Side-chain preferences of an antibody Fv against a Woesebacteria RNA-binding protein

The target is an RNA-binding protein from Candidatus Woesebacteria, or possibly one domain of it. Its site combines a surface of strands with neighbouring helices. All structures and outcomes described here come from prediction, and none has been measured in the laboratory.

The target sequence is: MKKLLEFLVKGILGSDNFKIAEESENGQGHFIISVPKEMVGLIIGKEGKTIKTIRNLLRVKATLEKVGVSVSVQEES

The starting Fv is: VH: QVQLVQSGAEVKKPGASVKVSCKASGYTFTKHFINWVRQAPGQGLEWMGLINANDGSANYAQKLQGRVTMTTDTSTSTAYMELRSLRSDDTAVYYCARLDYRHGKAYWGQGTLVTVSS VL: DIQMTQSPSSLSASVGDRVTITCKASQNVDLELGWYQQKPGKAPKRLIYSAPNLVSGVPSRFSGSGSGTEFTLTISNLQPEDFATYYCQQLLLTPYTFGQGTKLEIK

Numbering runs sequentially along each chain rather than following an antibody scheme. Initially, the heavy chain lies mainly against the strands bearing target Glu23 and His30. The light chain pairs with the backbone of target Val73 and reaches the helical residues Val40, Ile51 and Arg55. Each candidate is made from the running best and compared with it.

The first candidate, heavy F33Y, is predicted to bind worse. Phe33, in CDR-H1, packs against target Ala21, Glu23 and Ile32 and makes a backbone hydrogen bond to Glu23. With tyrosine, the model cannot place the Fv reliably. The added hydroxyl may be hard to accommodate against this partly nonpolar patch.

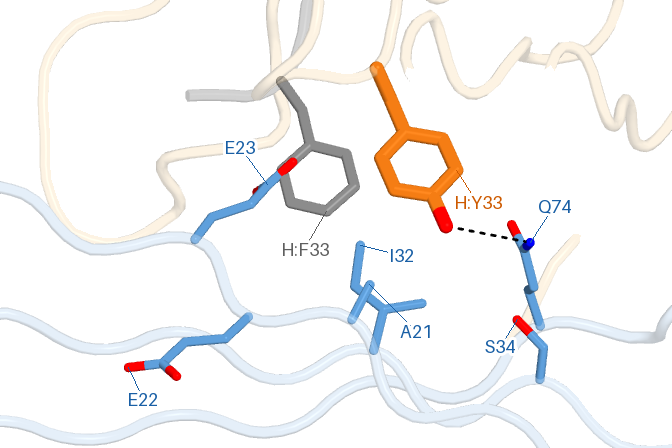
Heavy F33Y near target Ala21, Glu23 and Ile32, with the old side chain gray, the new one orange and target residues blue. Dashes in these pictures mark polar contacts in a single prediction; some don't hold up in repeat predictions, and the text doesn't count them.

With light L91G, in CDR-L3, the modelled interaction gets stronger, and this becomes the running best. Both leucine and glycine only graze target Ser72, so direct contact explains little. Elsewhere, heavy His103 comes to rest on target Gln28, while heavy Asp100 approaches the like-charged Glu23. Removing the side chain may let the loops settle differently.

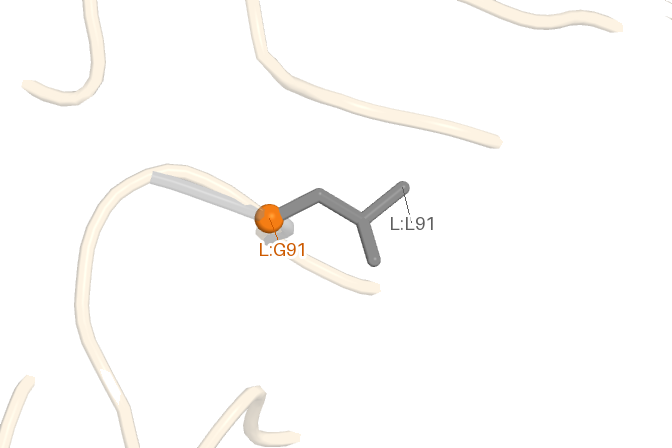
Light L91G, with no target residue close enough to be drawn.

Heavy F33V makes the Fv much less likely to bind, by the model, and leaves its position uncertain. Valine is nonpolar but probably too short to cover target Ala21, Glu23 and Ile32 as the ring does. Taken with tyrosine, this suggests that both shape and polarity matter here.

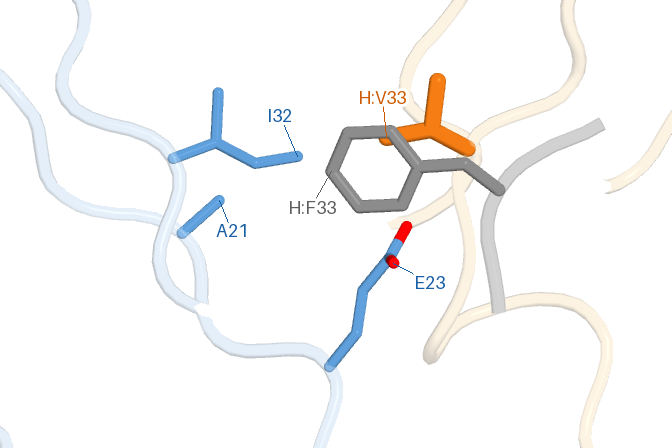
Heavy F33V beside target Ala21, Glu23 and Ile32.

The next candidate combines heavy F33Y with light E32D and L92I, and is predicted to bind far worse. No dependable arrangement emerges. In the running best, light Glu32 only brushes target Arg55 and Val71, whereas light Leu92 packs on Ile44 and Ile51 and pairs with the Val73 backbone. Isoleucine, which branches close to the backbone, could disturb that fit, but F33Y is already unfavourable alone and the effects cannot be separated.

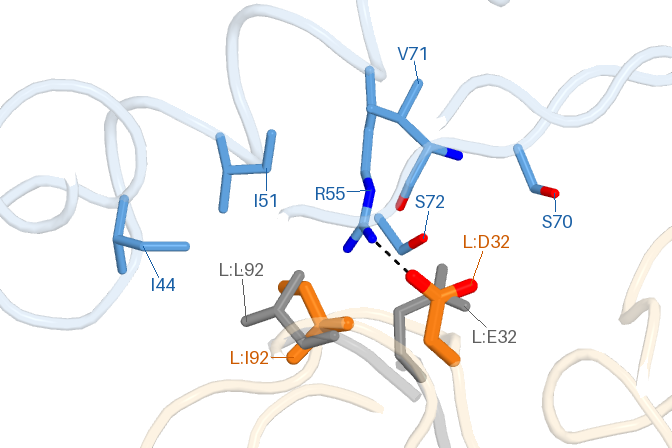
Light L92I and E32D with target Ile44, Ile51, Arg55 and Ser70 to Ser72.

When heavy H32Y and H103R are joined by light G91L, the modelled interaction gets much weaker and the complex is poorly defined. Heavy His32 had packed on target Glu23 and Glu25, and heavy His103 on Gln28. Both become larger, while the leucine near target Ser72 undoes the earlier favourable replacement. Any of the three could contribute.

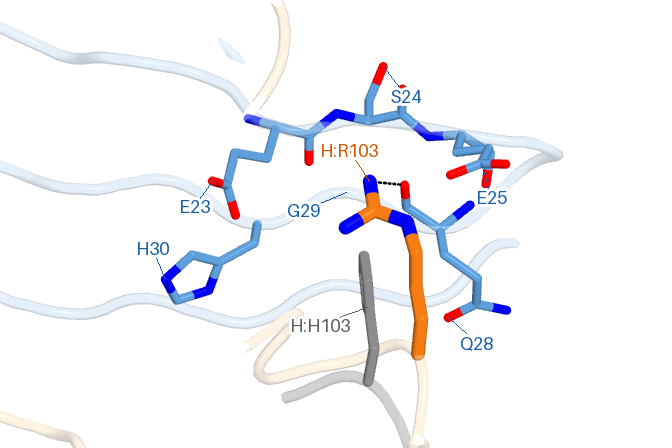
Heavy H103R near target Glu25, Gln28 and His30.

Heavy R98H with light L93V and Y96V is also predicted to bind far worse, with no trustworthy placement. Heavy Arg98 had formed a salt bridge with target Glu25, light Leu93 had packed on Val40 and Val73, and light Tyr96 had both packed on and hydrogen-bonded to Ser72. Histidine is shorter and mostly uncharged, and the valines offer less surface and no hydroxyl, so several contacts are plausibly compromised together.

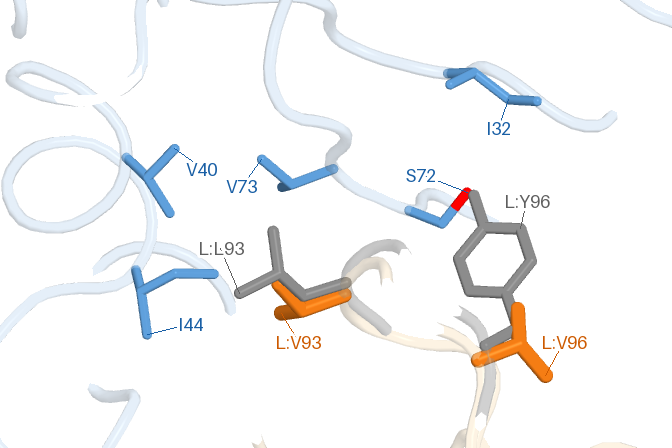
Light L93V and Y96V with target Val40, Ser72 and Val73.

On its own, heavy H32Y weakens the modelled interaction. Tyrosine keeps the histidine's packing on target Glu23 and Glu25 and adds a hydrogen bond to Glu25. Further away, light Thr94 loses its bond to the Glu75 backbone, and heavy Asp100 moves away from Glu23. These mixed changes do not clearly explain the result, but they show that an extra hydrogen bond need not improve a design.

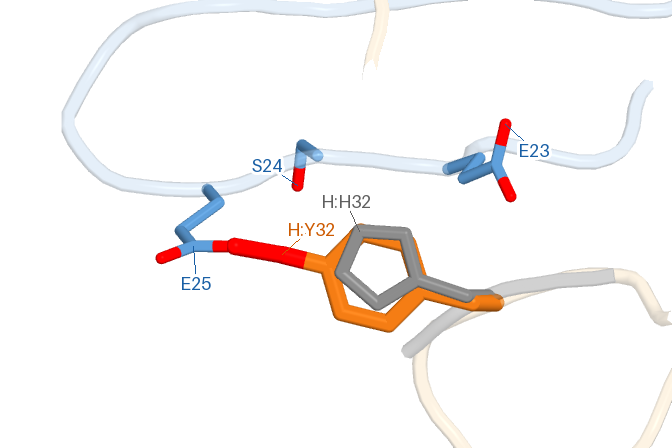
Heavy H32Y beside target Glu23, Ser24 and Glu25.

Light L93I leaves the Fv less likely to bind, by the model. Leucine touches both target Val40 and Val73, whereas isoleucine retains only Val73. Light Asp30 also loses its packing on Lys52, and light Thr94 its bond to Glu75. Since the two side chains are isomers, the position of the branch seems to matter more than bulk.

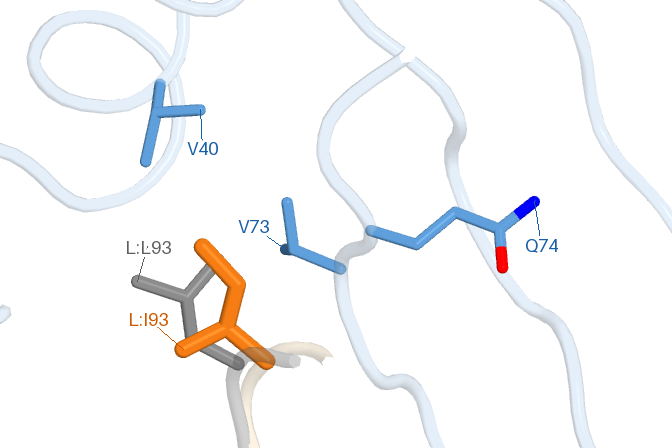
Light L93I with target Val40, Val73 and Gln74.

A candidate carrying heavy F33Y and light L92F and L93E is predicted to bind far worse, and the model finds no convincing complex. It repeats the unfavourable tyrosine, puts a rigid ring where Leu92 met target Ile44 and Ile51, and introduces a charge where Leu93 met two valines. Burying that charge would probably be costly, although its share is unknown.

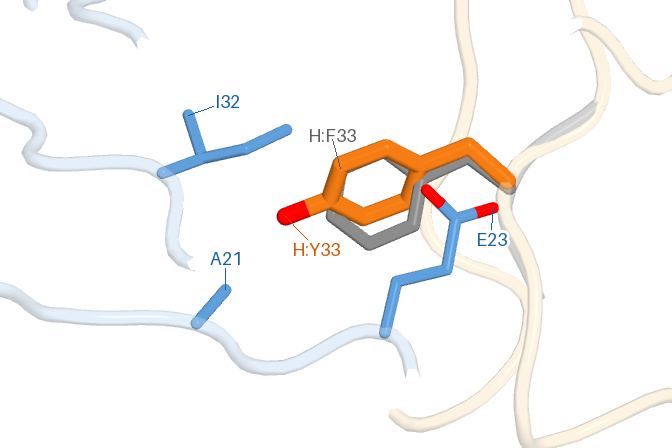
Heavy F33Y, laid onto the earlier design's pose, with target Ala21, Glu23 and Ile32.

With light L93W, the modelled interaction gets weaker and the binding geometry becomes uncertain. Tryptophan is hydrophobic, but may be too broad for the space leucine occupies against target Val40 and Val73.

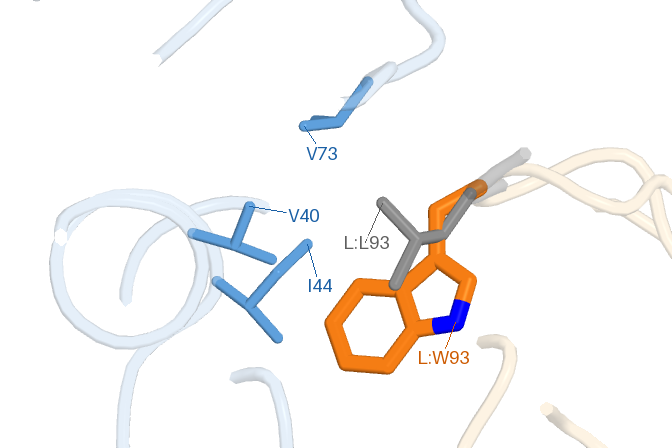
Light L93W near target Val40, Ile44 and Val73.

Heavy K31M together with light E32L and T94A is predicted to bind far better, and all three pass into the running best. Heavy Lys31 had only skimmed target Glu22 to Ser24, while Met31 makes a backbone-to-backbone hydrogen bond with Ser24. Light Leu32, like the glutamate before it, makes marginal contact, now with Ser70 to Ser72. Light Ala94 keeps threonine's backbone pairing with Val73 and packing on Gln74, but gives up the bond to Glu75. Light Tyr96 gains a hydrogen bond to the Val73 backbone, and heavy His103 leaves Gln28. A closer fit along the strands is plausible, though this candidate cannot apportion the credit.

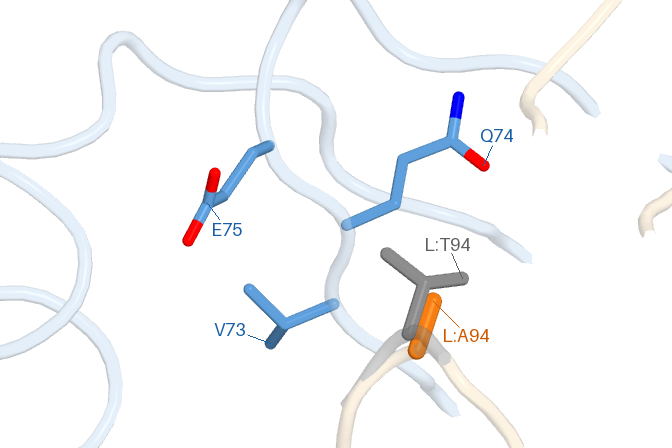
Light T94A beside target Val73, Gln74 and Glu75.

Heavy Y101H, in CDR-H3, leaves predicted binding about the same and is not retained. Histidine packs on target His30 as tyrosine does, although heavy Arg102 loses contact with Gln28. Either ring appears adequate.

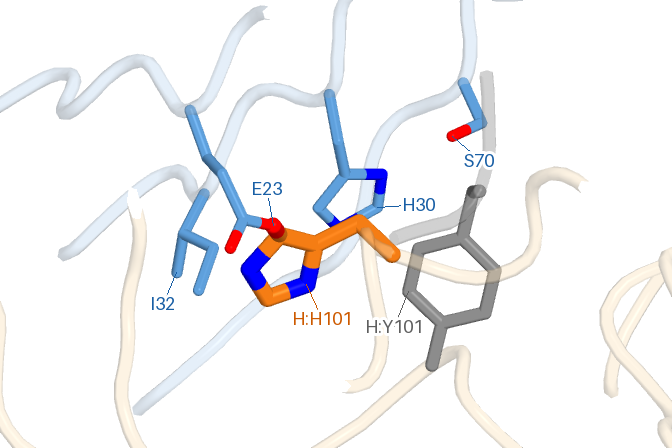
Heavy Y101H with target His30, Ile32 and Ser70.

Combining heavy Y101H with light L32E and A94T makes the Fv much less likely to bind, by the model, which no longer settles on an orientation. Because the histidine facing target His30 is neutral alone, suspicion falls on the two light-chain reversions, which restore a charge near target Ser70 to Ser72 and a larger side chain beside Gln74.

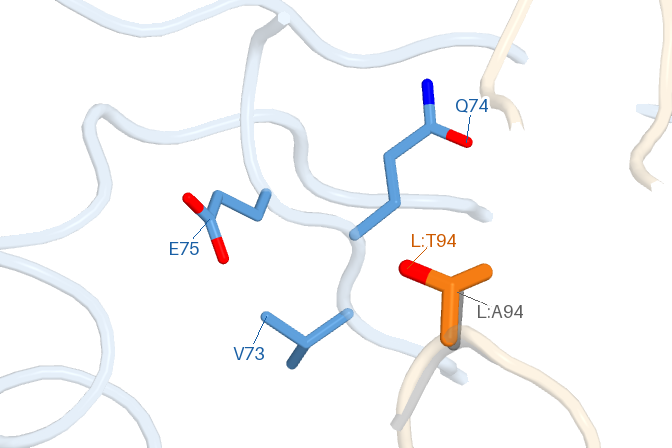
Light A94T, one of this candidate's replacements, with target Val73, Gln74 and Glu75.

For heavy R98G and L99E with light L93F, the modelled interaction gets far weaker, and no reliable contacts can be read. Heavy Arg98 and Leu99 are at this stage only just in touch with target Glu23, but the replacements remove a positive charge and add a negative one near that acid. Phenylalanine may also crowd target Val40, Ile44 and Val73, against which light Leu93 packs. These possibilities remain entangled.

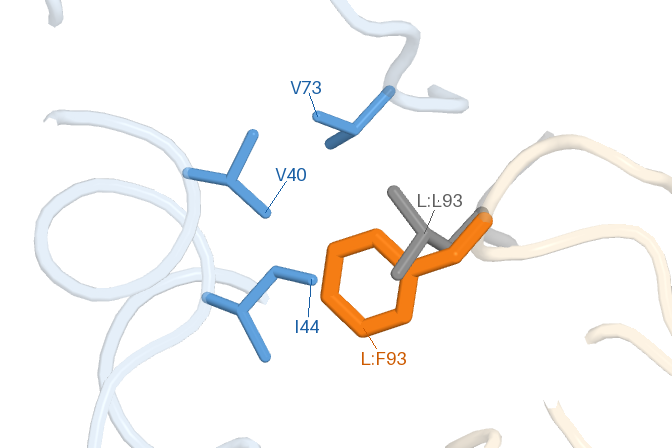
Light L93F, laid onto the earlier design's pose, with target Val40, Ile44 and Val73.

Light A94T alone is predicted to bind far worse, leaving the complex unresolved. This isolates position 94 and shows that alanine matters in the present background. Its methyl group packs on target Gln74 while its backbone pairs with Val73. Threonine made those contacts in earlier designs, so the inference is that the adjusted interface no longer suits a branched, polar side chain.

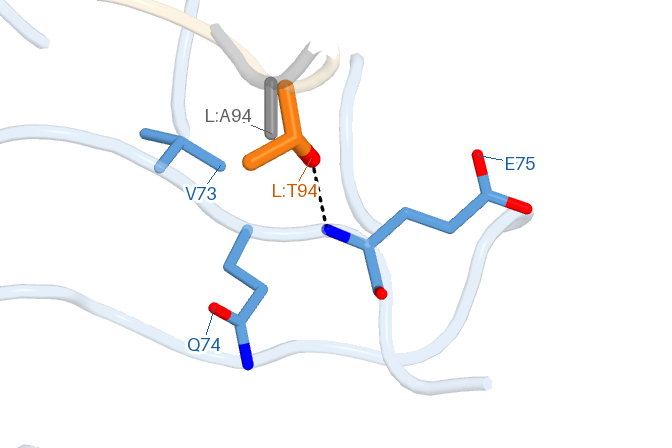
The single replacement light A94T against target Val73, Gln74 and Glu75.

Light L31D, in CDR-L1, makes the modelled interaction much stronger and is carried forward. Leucine merely packed on target Arg55, whereas aspartate forms salt bridges with both Arg55 and Arg59. Charge complementarity with this basic helical surface is the likely reason. Heavy Arg102 also shifts from Gln28 to pack on Val69 and Ser70 and hydrogen-bond to the Val69 backbone, while heavy His32 loses its packing on Glu23.

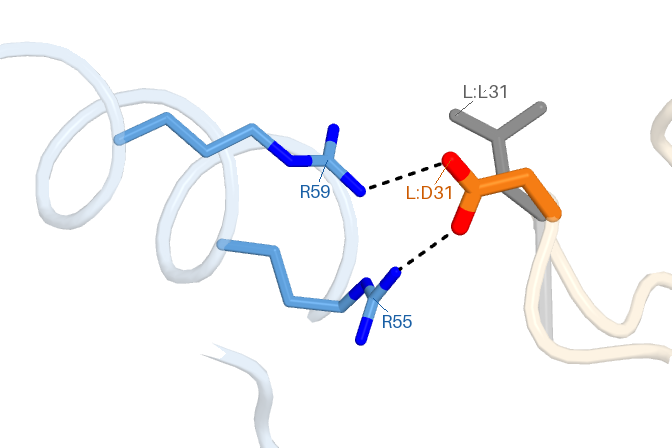
Light L31D with target Arg55 and Arg59.

With light L93Y, the Fv is predicted to bind worse, and leucine stays. Tyrosine keeps the contact with target Val73 but loses Val40, as isoleucine did, and heavy His32 regaining Glu23 does not compensate. The ring seems unable to fit against both valines.

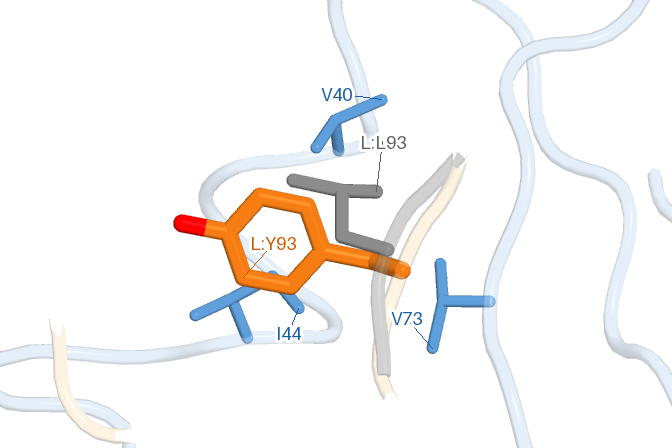
Light L93Y near target Val40, Ile44 and Val73.

The best design overall carries heavy K31M and light L31D, E32L, L91G and T94A. It is predicted to bind far better than the starting Fv, with a confidently modelled interface.

Its sequence is: VH: QVQLVQSGAEVKKPGASVKVSCKASGYTFTMHFINWVRQAPGQGLEWMGLINANDGSANYAQKLQGRVTMTTDTSTSTAYMELRSLRSDDTAVYYCARLDYRHGKAYWGQGTLVTVSS VL: DIQMTQSPSSLSASVGDRVTITCKASQNVDDLLGWYQQKPGKAPKRLIYSAPNLVSGVPSRFSGSGSGTEFTLTISNLQPEDFATYYCQQGLLAPYTFGQGTKLEIK

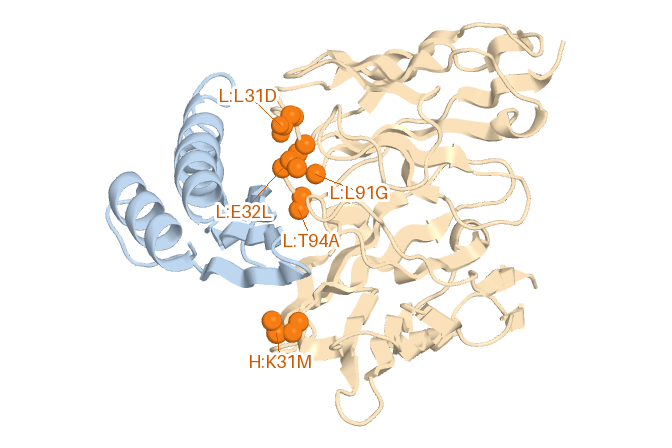
The final complex, with the target pale blue, the binder pale orange and side chains that differ from the start as orange spheres.

For this target, the predictions favour a light CDR-L3 that pairs with the Val73 backbone, with glycine at 91, a small alanine at 94 and leucine at 93 spanning target Val40 and Val73. They favour acidic residues facing the basic helical surface, particularly light Asp31 against Arg55 and Arg59, with light Asp30 alongside. On the heavy side, they favour phenylalanine at 33 over target Ala21, Glu23 and Ile32, and accept either tyrosine or histidine at 101 against His30. Light Leu92 and Tyr96 and heavy Arg98 also make contacts in the modelled interface, but are never varied alone, and the same caution applies to heavy Met31 and light Leu32. The choices the predictions discourage are tyrosine or valine at heavy 33, tyrosine at heavy 32, isoleucine or large aromatics at light 93, and a return to threonine at light 94.